Q: An arginine sits amid this helical site, with greasy and acidic residues around it. What does a nanobody need to fit there?

The target, from a Neisseriaceae branched-chain amino acid ABC transporter: MAEDKQNAAYENALRQLDELIAHLRSSGEVSCAVAEQEDLMLIRLADLKIDLRPNDEKAIADIDRFYRRHLGDGK

The starting nanobody: EVQLVESGGGLVQPGRSLTLSCAASGFTVSTNTLGWYRQAPGKQRELVAAIGRRRITYADSVKGRFTISRDNAKNSIYLQMNSLRPEDTALYYCAALDIGDDMKMYWGQGTQVTVSS

Structure prediction before any mutation:
């Protein structure tokens, strides 16, 4: 039960990271003059995708919270 | 509280080198993403170099001359600036992001680098 929920949350976080990366690359249509945050954001998201493990509960929760705030509610 | 404190700026002649340091507190350098930005008078602030866990990125104008690095024991990042040119003159900022803080950018106060004869 806990292992199944942990694996499900992990796989969901990987999908959320993919969507966040794709969104930032497509919304890179926002002016490059205001892109100072986007470069660091893309680097951080790419690192998380490579390094995230199923037992990284805090990181998984942080990814989900960020995703829901910025993509999950239609922003 | 997250604090980023830059040091190592100064006045140098063209062709010389400087090393900038950024000490972080309240923020773990080894697991997060940090970068160096610079702002010249009358220009927008621009990314110079960024360091994540697996990826390093440089602006085209500094590739081959500048090197970003990390010292996890000192919770710090560095910018080695070689072959300095007058156009590198700027206020240099350390910056950091944490996904746990909604990707809020944290900024240092800046350290001035002036490259002049």
């Amino acid at each position: 039960m806990a292992e199944d929920k942990q694996n499900a949350a992990y796989e969901n976080a990987l999908r959320q990271l993919d969507e966040l990366i794709a969104h930032l690359r497509s919304s890179g249509e926002v002016s490059c003059a205001v892109a100072e945050q986007e470069d660091l954001m893309l680097i951080r998201l790419a690192d998380l995708k490579i390094d995230l493990r199923p037992n990284d509960e805090k990181a998984i929760a942080d990814i989900d919270r960020f995703y829901r705030r910025h993509l999950g509610d239609g922003k | 509280e997250v604090q980023l404190v830059e040091s190592g700026g100064g006045l140098v002649q063209p062709g010389r080198s400087l090393t900038l340091s950024c000490a972080a507190s309240g923020f773990t350098v080894s697991t997060n993403t940090l970068g160096w930005y610079r702002q010249a008078p009358g220009k927008q602030r621009e990314l110079v170099a960024a360091i994540g866990r697996r990826r390093i990125t440089y602006a085209d104008s500094v590739k081959g001359r500048f090197t970003i690095s990390r010292d996890n024991a000192k919770n710090s990042i560095y910018l080695q600036m070689n072959s300095l040119r007058p156009e590198d003159t700027a206020l240099y900022y350390c910056a950091a992001l944490d996904i746990g803080d909604d990707m809020k950018m944290y900024w240092g106060q800046g350290t001035q680098v002036t490259v002049s004869s």

A: Every structure and binding outcome here is computed, not measured. Numbering runs sequentially along each chain, without an antibody scheme. Each variant edits the nanobody's parent sequence, meaning the best so far, and is compared with it.

Q: In CDR2, Arg53 and Arg54 form salt bridges with target Asp51, while Arg55 and CDR3's Ala95 hardly engage. True or false: Arg53Lys, Arg54Tyr, Arg55Asn and Ala95Ile together weaken binding.

A: True, predicted binding weakens. Lys53 keeps its bridge, but Tyr54 substitutes a hydrogen bond. Asn55 and Ile95 gain contacts, yet framework packing against target Glu36 disappears. That loss or the missing charge may be responsible.

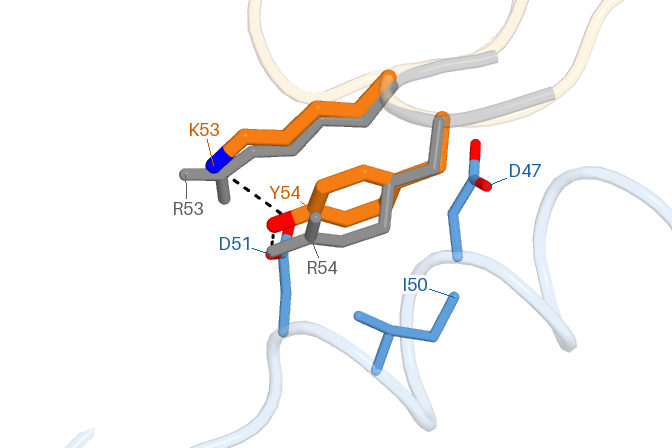
Arg54Tyr and Arg53Lys, old side chains gray and new orange, with target Asp47, Ile50 and Asp51 in blue. Only one of the repeated predictions is pictured each time, with dashes for its possible hydrogen bonds; some don't hold up in repeat predictions, and the text doesn't count them.

Q: CDR3's Asp102 pairs with target Arg69 and hydrogen-bonds to His70. Does Asp102Thr with Arg54Asn bind more tightly or more loosely?

A: More loosely, in the prediction. Thr102 only grazes target Arg69, and Asn54 hydrogen-bonds to Asp51. Losing two salt bridges is the likely cost.

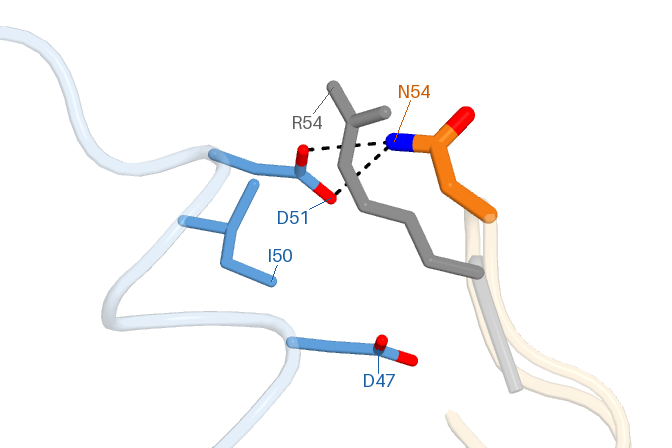
Arg54Asn beside target Asp47, Ile50 and Asp51.

Q: CDR3's Ile99 rests against target Leu48, Ile63 and Phe66. I only have budget for improvements. Does Ile99Leu with Arg55His qualify?

A: It qualifies; predicted binding rises, and both edits carry forward. His55 meets target Ala46 and hydrogen-bonds to Asp47, while Leu99 lies against target Arg44, Leu48 and Asp62. Better CDR2 anchoring may help, though neither edit is tested alone.

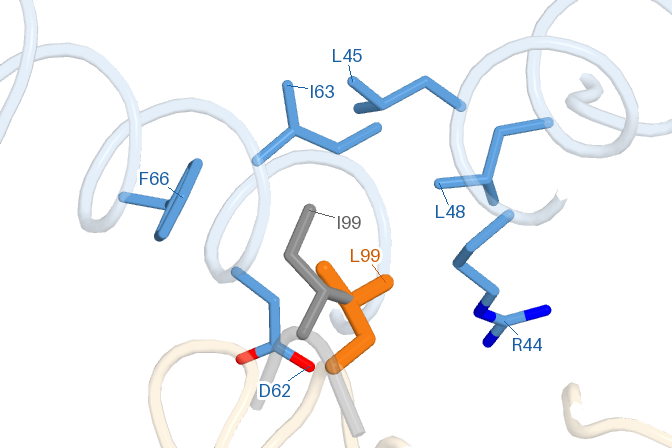
Ile99Leu among target Arg44, Leu48, Asp62, Ile63 and Phe66.

Q: CDR1's Thr33 touches target Leu40, Ile43 and Arg44. True or false: Thr33Asn with the reversal Leu99Ile weakens binding.

A: True, and the predicted drop is large. Asn33 hydrogen-bonds to target Asp47 but leaves Leu40 and Ile43, and Ile99 retains only target Arg44. Asparagine probably covers that greasy patch less well than threonine's methyl group.

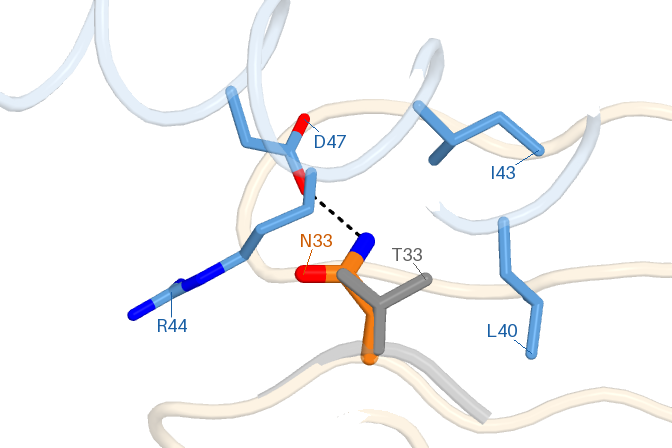
Thr33Asn with target Leu40, Ile43, Arg44 and Asp47.

Q: CDR2's Ala50 skims target Leu40 and Ile43, and CDR3's Leu97 contacts target Leu40, Met41 and Arg44. Is a variant with Ala50Thr, Arg53Thr, Leu97Phe and Asp102Leu tighter or looser?

A: Much looser, as modelled. Thr50 packs more closely and Phe97 reaches target Phe66, but Thr53 and Leu102 cannot form salt bridges. The extra packing apparently fails to compensate.

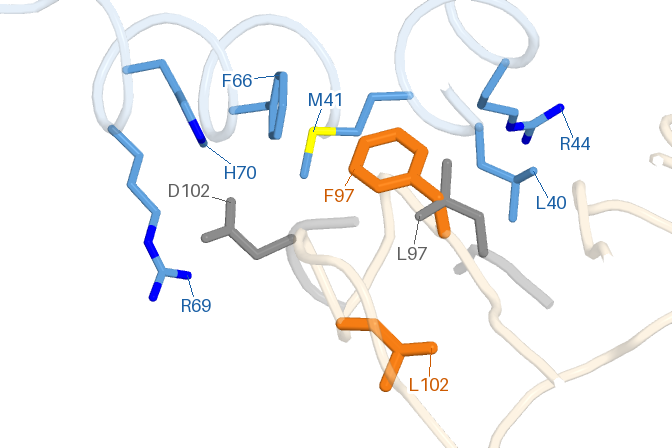
Leu97Phe and Asp102Leu with target Leu40, Met41, Phe66 and Arg69.

Q: In CDR1, Thr31 makes a backbone hydrogen bond with target Arg44, and Gly35 brushes target Leu40. Are Thr31Asp and Gly35Phe worth the budget?

A: No, computed binding falls sharply. Asp31 loses that bond. Phe35 covers target Leu40 and Ile43 while binder Thr33 loses both, suggesting that the ring crowds out existing contacts.

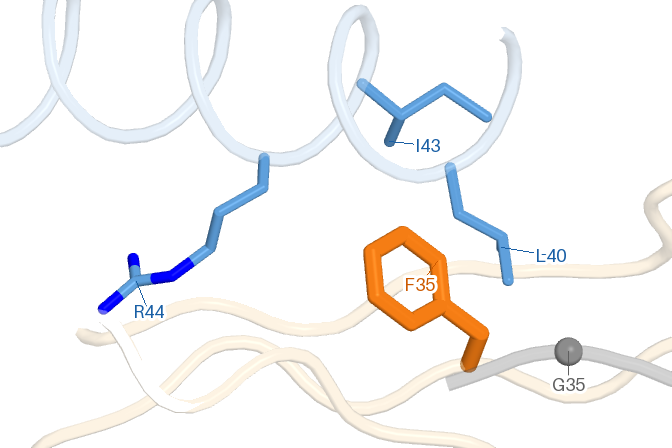
Gly35Phe near target Leu40, Ile43 and Arg44.

Q: Binder Asn32 lightly touches target Arg44, as Gly52 does target Ile43 and Asp47. True or false: Asn32Leu, Gly52Ser, Arg54Asn and Asp102Tyr weaken binding.

A: True, it is predicted to be far weaker. Ser52 hydrogen-bonds to target Asp47, but Leu32 finds no lasting partner. Asn54 and Tyr102 give up salt bridges, plausibly the larger effect.

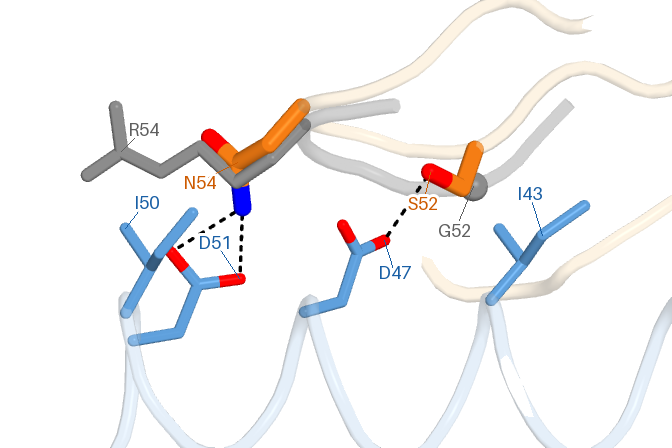
Arg54Asn and Gly52Ser beside target Ile43, Asp47, Ile50 and Asp51.

Q: Thr33Phe, Arg53Ser, Arg54Lys and Asp102Ile alter residues that contact target Leu40, Asp51 and Arg69. Tighter or looser?

A: Far looser, by prediction. The nanobody has no reliable placement, so contacts cannot explain the result.

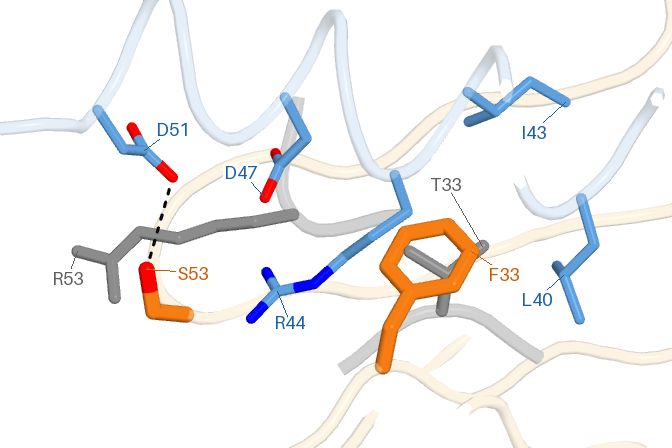
Thr33Phe and Arg53Ser with target Leu40, Ile43, Asp47 and Asp51.

Q: CDR3's Met103 nestles among target Met41, Arg44, Leu45 and Phe66. Does Met103Tyr with Arg54Trp qualify as an improvement?

A: It doesn't; expected binding goes down. Tyr103 keeps only target Met41 and Phe66, and Trp54 hydrogen-bonds to Asp51 without pairing charges. Rigid rings may suit these spots less than the flexible originals.

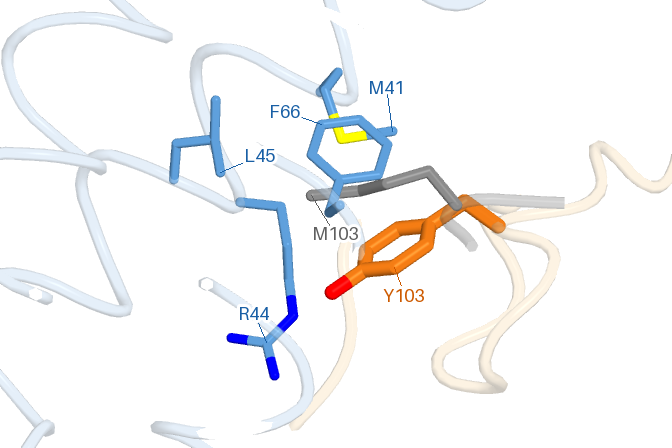
Met103Tyr among target Met41, Arg44, Leu45 and Phe66.

Q: Arg53Leu, Arg54Lys, Leu99Asp and Asp102Gly change the partners of target Asp51, Leu48 and Arg69. True or false: binding weakens.

A: True, by a wide predicted margin. Lys54 keeps its bridge and Asp99 forms one with target Arg44. The bridges from binder positions 53 and 102 vanish, however, along with several packing contacts on Arg44, probably outweighing the gain.

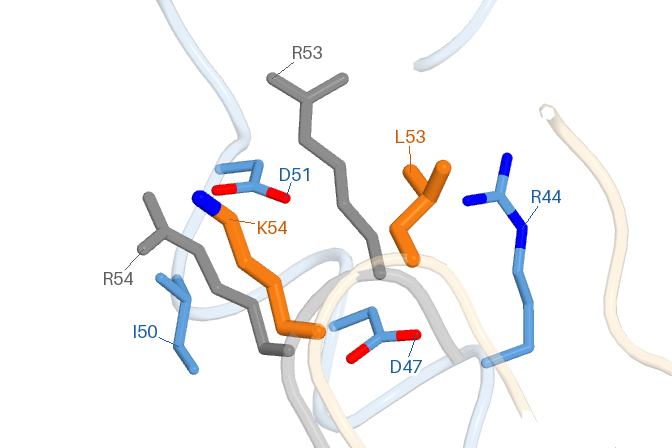
Arg54Lys and Arg53Leu near target Asp47, Ile50 and Asp51.

Q: Binder Leu97 reaches target Arg44, and Asp102 holds target Arg69. Do Leu97Val and Asp102Met tighten or loosen binding?

A: They loosen it greatly in the model. The shorter Val97 misses Arg44, and Met102 makes no stable contact, so lost reach and lost charge may both matter.

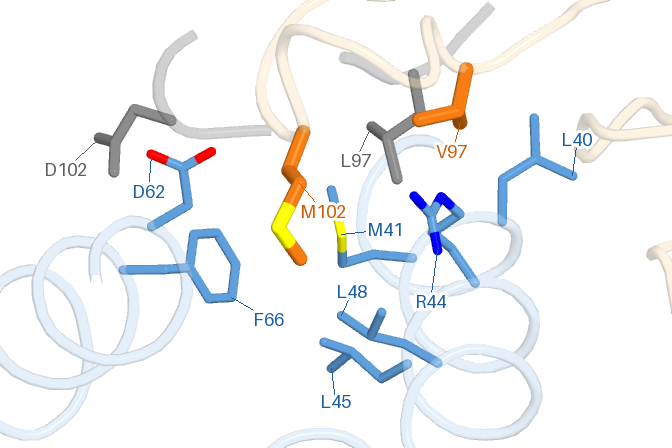
Leu97Val and Asp102Met with target Leu40, Met41, Arg44 and Phe66.

Q: Binder Gly35 sits by target Leu40, and Leu99 against target Arg44, Leu48 and Asp62. Should my budget cover Gly35Glu with Leu99Phe?

A: No, predicted binding drops steeply. No dependable arrangement emerges, so there are no contacts to interpret. Forcing a charged side chain beside Leu40 is one possible cause.

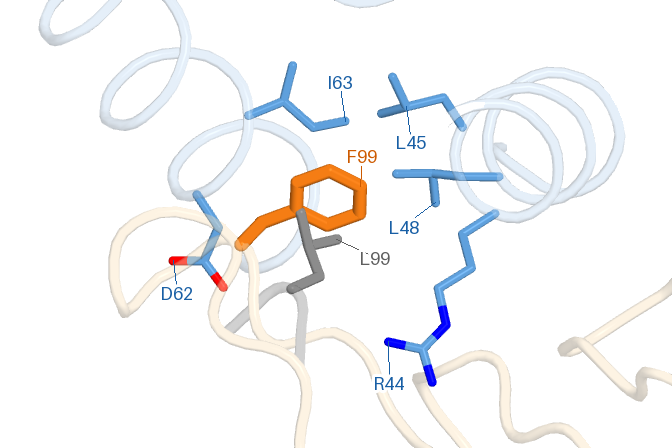
Leu99Phe with target Arg44, Leu48 and Asp62.

Q: CDR3's Ala96 has no consistent contact, and Leu99 has those same three partners. True or false: Ala96Trp with Leu99Asn weakens binding.

A: False, predicted binding strengthens, and both join the parent sequence. Asn99 and the backbone of binder Leu97 hydrogen-bond to target Arg44, while Trp96 has no steady partner. Those bonds may offset some lost packing, but the credit cannot be divided.

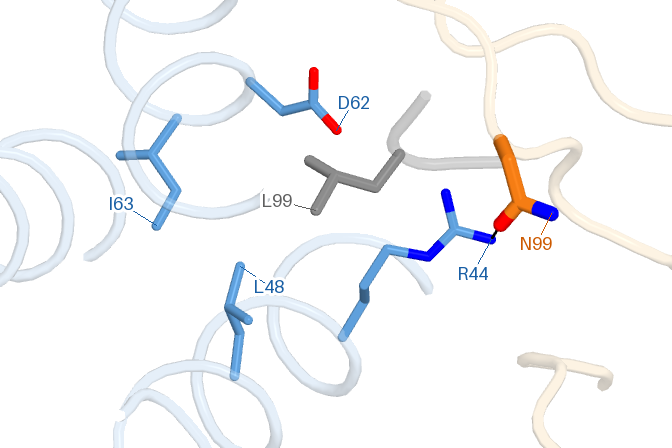
Leu99Asn beside target Arg44, Leu48, Asp62 and Ile63.

Q: Binder Gly35 and Gly52 just skim the target, around Leu40, Ile43 and Asp47. Is Gly35Leu with Gly52Gln tighter or looser?

A: The prediction is much looser, with no trustworthy docking geometry. Perhaps these positions lack room for large side chains.

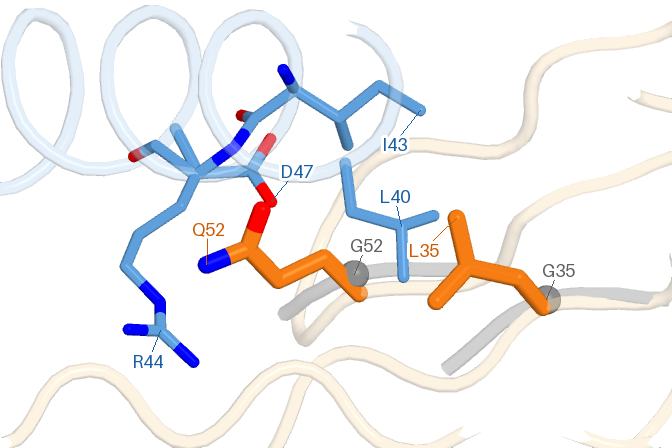
Gly52Gln and Gly35Leu laid onto the parent's pose, with target Leu40, Ile43 and Asp47.

Q: Binder Val29 lacks steady contact, Thr57 touches target Ile43, Asn99 bonds to target Arg44, and Met103 now meets target Gln37, Met41, Phe66 and His70. Do Val29Ile, Thr57Lys, Asn99Phe and Met103Ala earn a place in the budget?

A: They do; modelled binding goes up, and all four are kept. Phe99 settles among target Met41, Arg44, Leu45, Leu48, Asp62, Ile63 and Phe66. Lys57 forms a salt bridge with target Asp39, Ala103 still touches Met41 and Phe66, and Ile29 stays out of contact. The small alanine may make room for the ring in this largely hydrophobic pocket. Phe99 fares differently alongside Gly35Glu, so its context seems to matter.

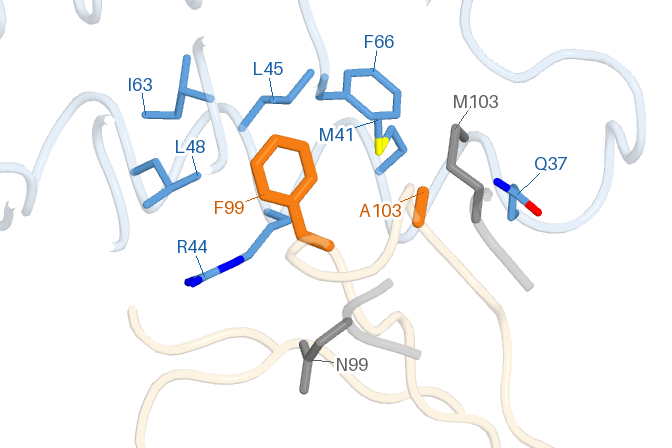
Asn99Phe and Met103Ala among target Met41, Arg44, Leu45, Leu48, Ile63 and Phe66.

Q: CDR1's Leu34 grazes target Leu40, and Asp102 still holds target Arg69 and His70. True or false: Leu34Ile with Asp102His weakens binding.

A: True, computed binding declines. Ile34 remains marginal, and His102 makes only a backbone hydrogen bond with Arg69, which points toward the missing negative charge.

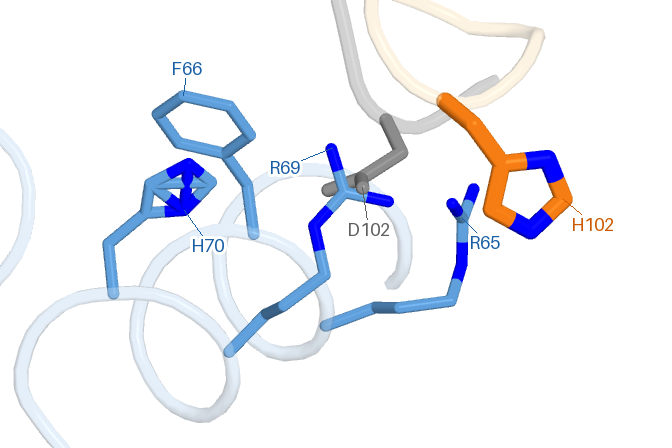
Asp102His near target Arg65, Phe66, Arg69 and His70.

Q: CDR3's Gly100 has a backbone hydrogen bond with target Arg65. Does Gly100Ser with Asp102Thr bind more tightly or more loosely?

A: More loosely, as predicted. Ser100 loses that bond and merely brushes target Lys58 and Asp62, while Thr102 scarcely reaches target Phe66 and Arg69. The loop probably suffers from losing its polar anchors.

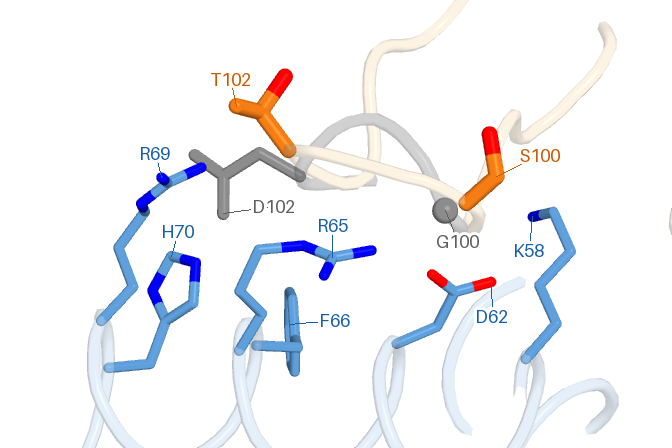
Asp102Thr and Gly100Ser with target Lys58, Asp62, Arg65 and Arg69.

Q: Which design comes out best overall?

A: The one carrying Val29Ile, Arg55His, Thr57Lys, Ala96Trp, Ile99Phe and Met103Ala relative to the start. Its predicted binding is far better, and its interface is modelled with confidence.

Its sequence: EVQLVESGGGLVQPGRSLTLSCAASGFTISTNTLGWYRQAPGKQRELVAAIGRRHIKYADSVKGRFTISRDNAKNSIYLQMNSLRPEDTALYYCAWLDFGDDAKMYWGQGTQVTVSS

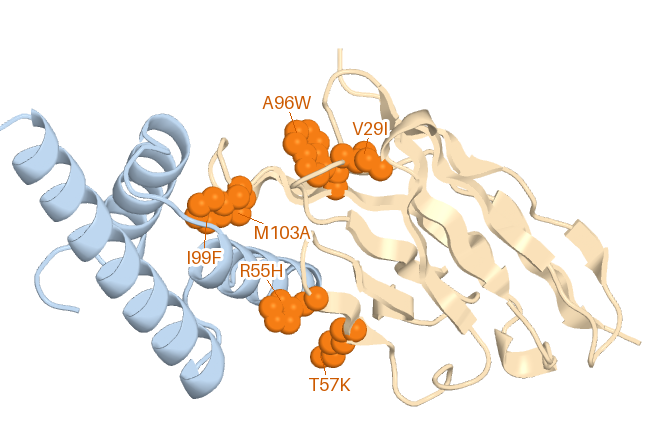
The final complex, target pale blue and binder pale orange, with side chains that differ from the start as orange spheres.

Q: So what does this target want from a binder?

A: The predictions favor a hydrophobic center bordered by matched charges. Centrally, binder Thr33 and Leu97 cover target Leu40 and Arg44, and an aromatic Phe99, accompanied by a small Ala103, fills the pocket beside target Phe66. Around them, binder Arg53 and Arg54 pair with target Asp51, His55 hydrogen-bonds to target Asp47, Lys57 pairs with target Asp39, and framework Arg45 with target Glu36. Binder Asp102 supplies the negative charge for target Arg69.

They disfavor trading those salt bridges for neutral contacts, enlarging binder Thr33 or Gly35, and replacing Asp102. Every variant combines edits, so these preferences are inferred from patterns, not isolated effects.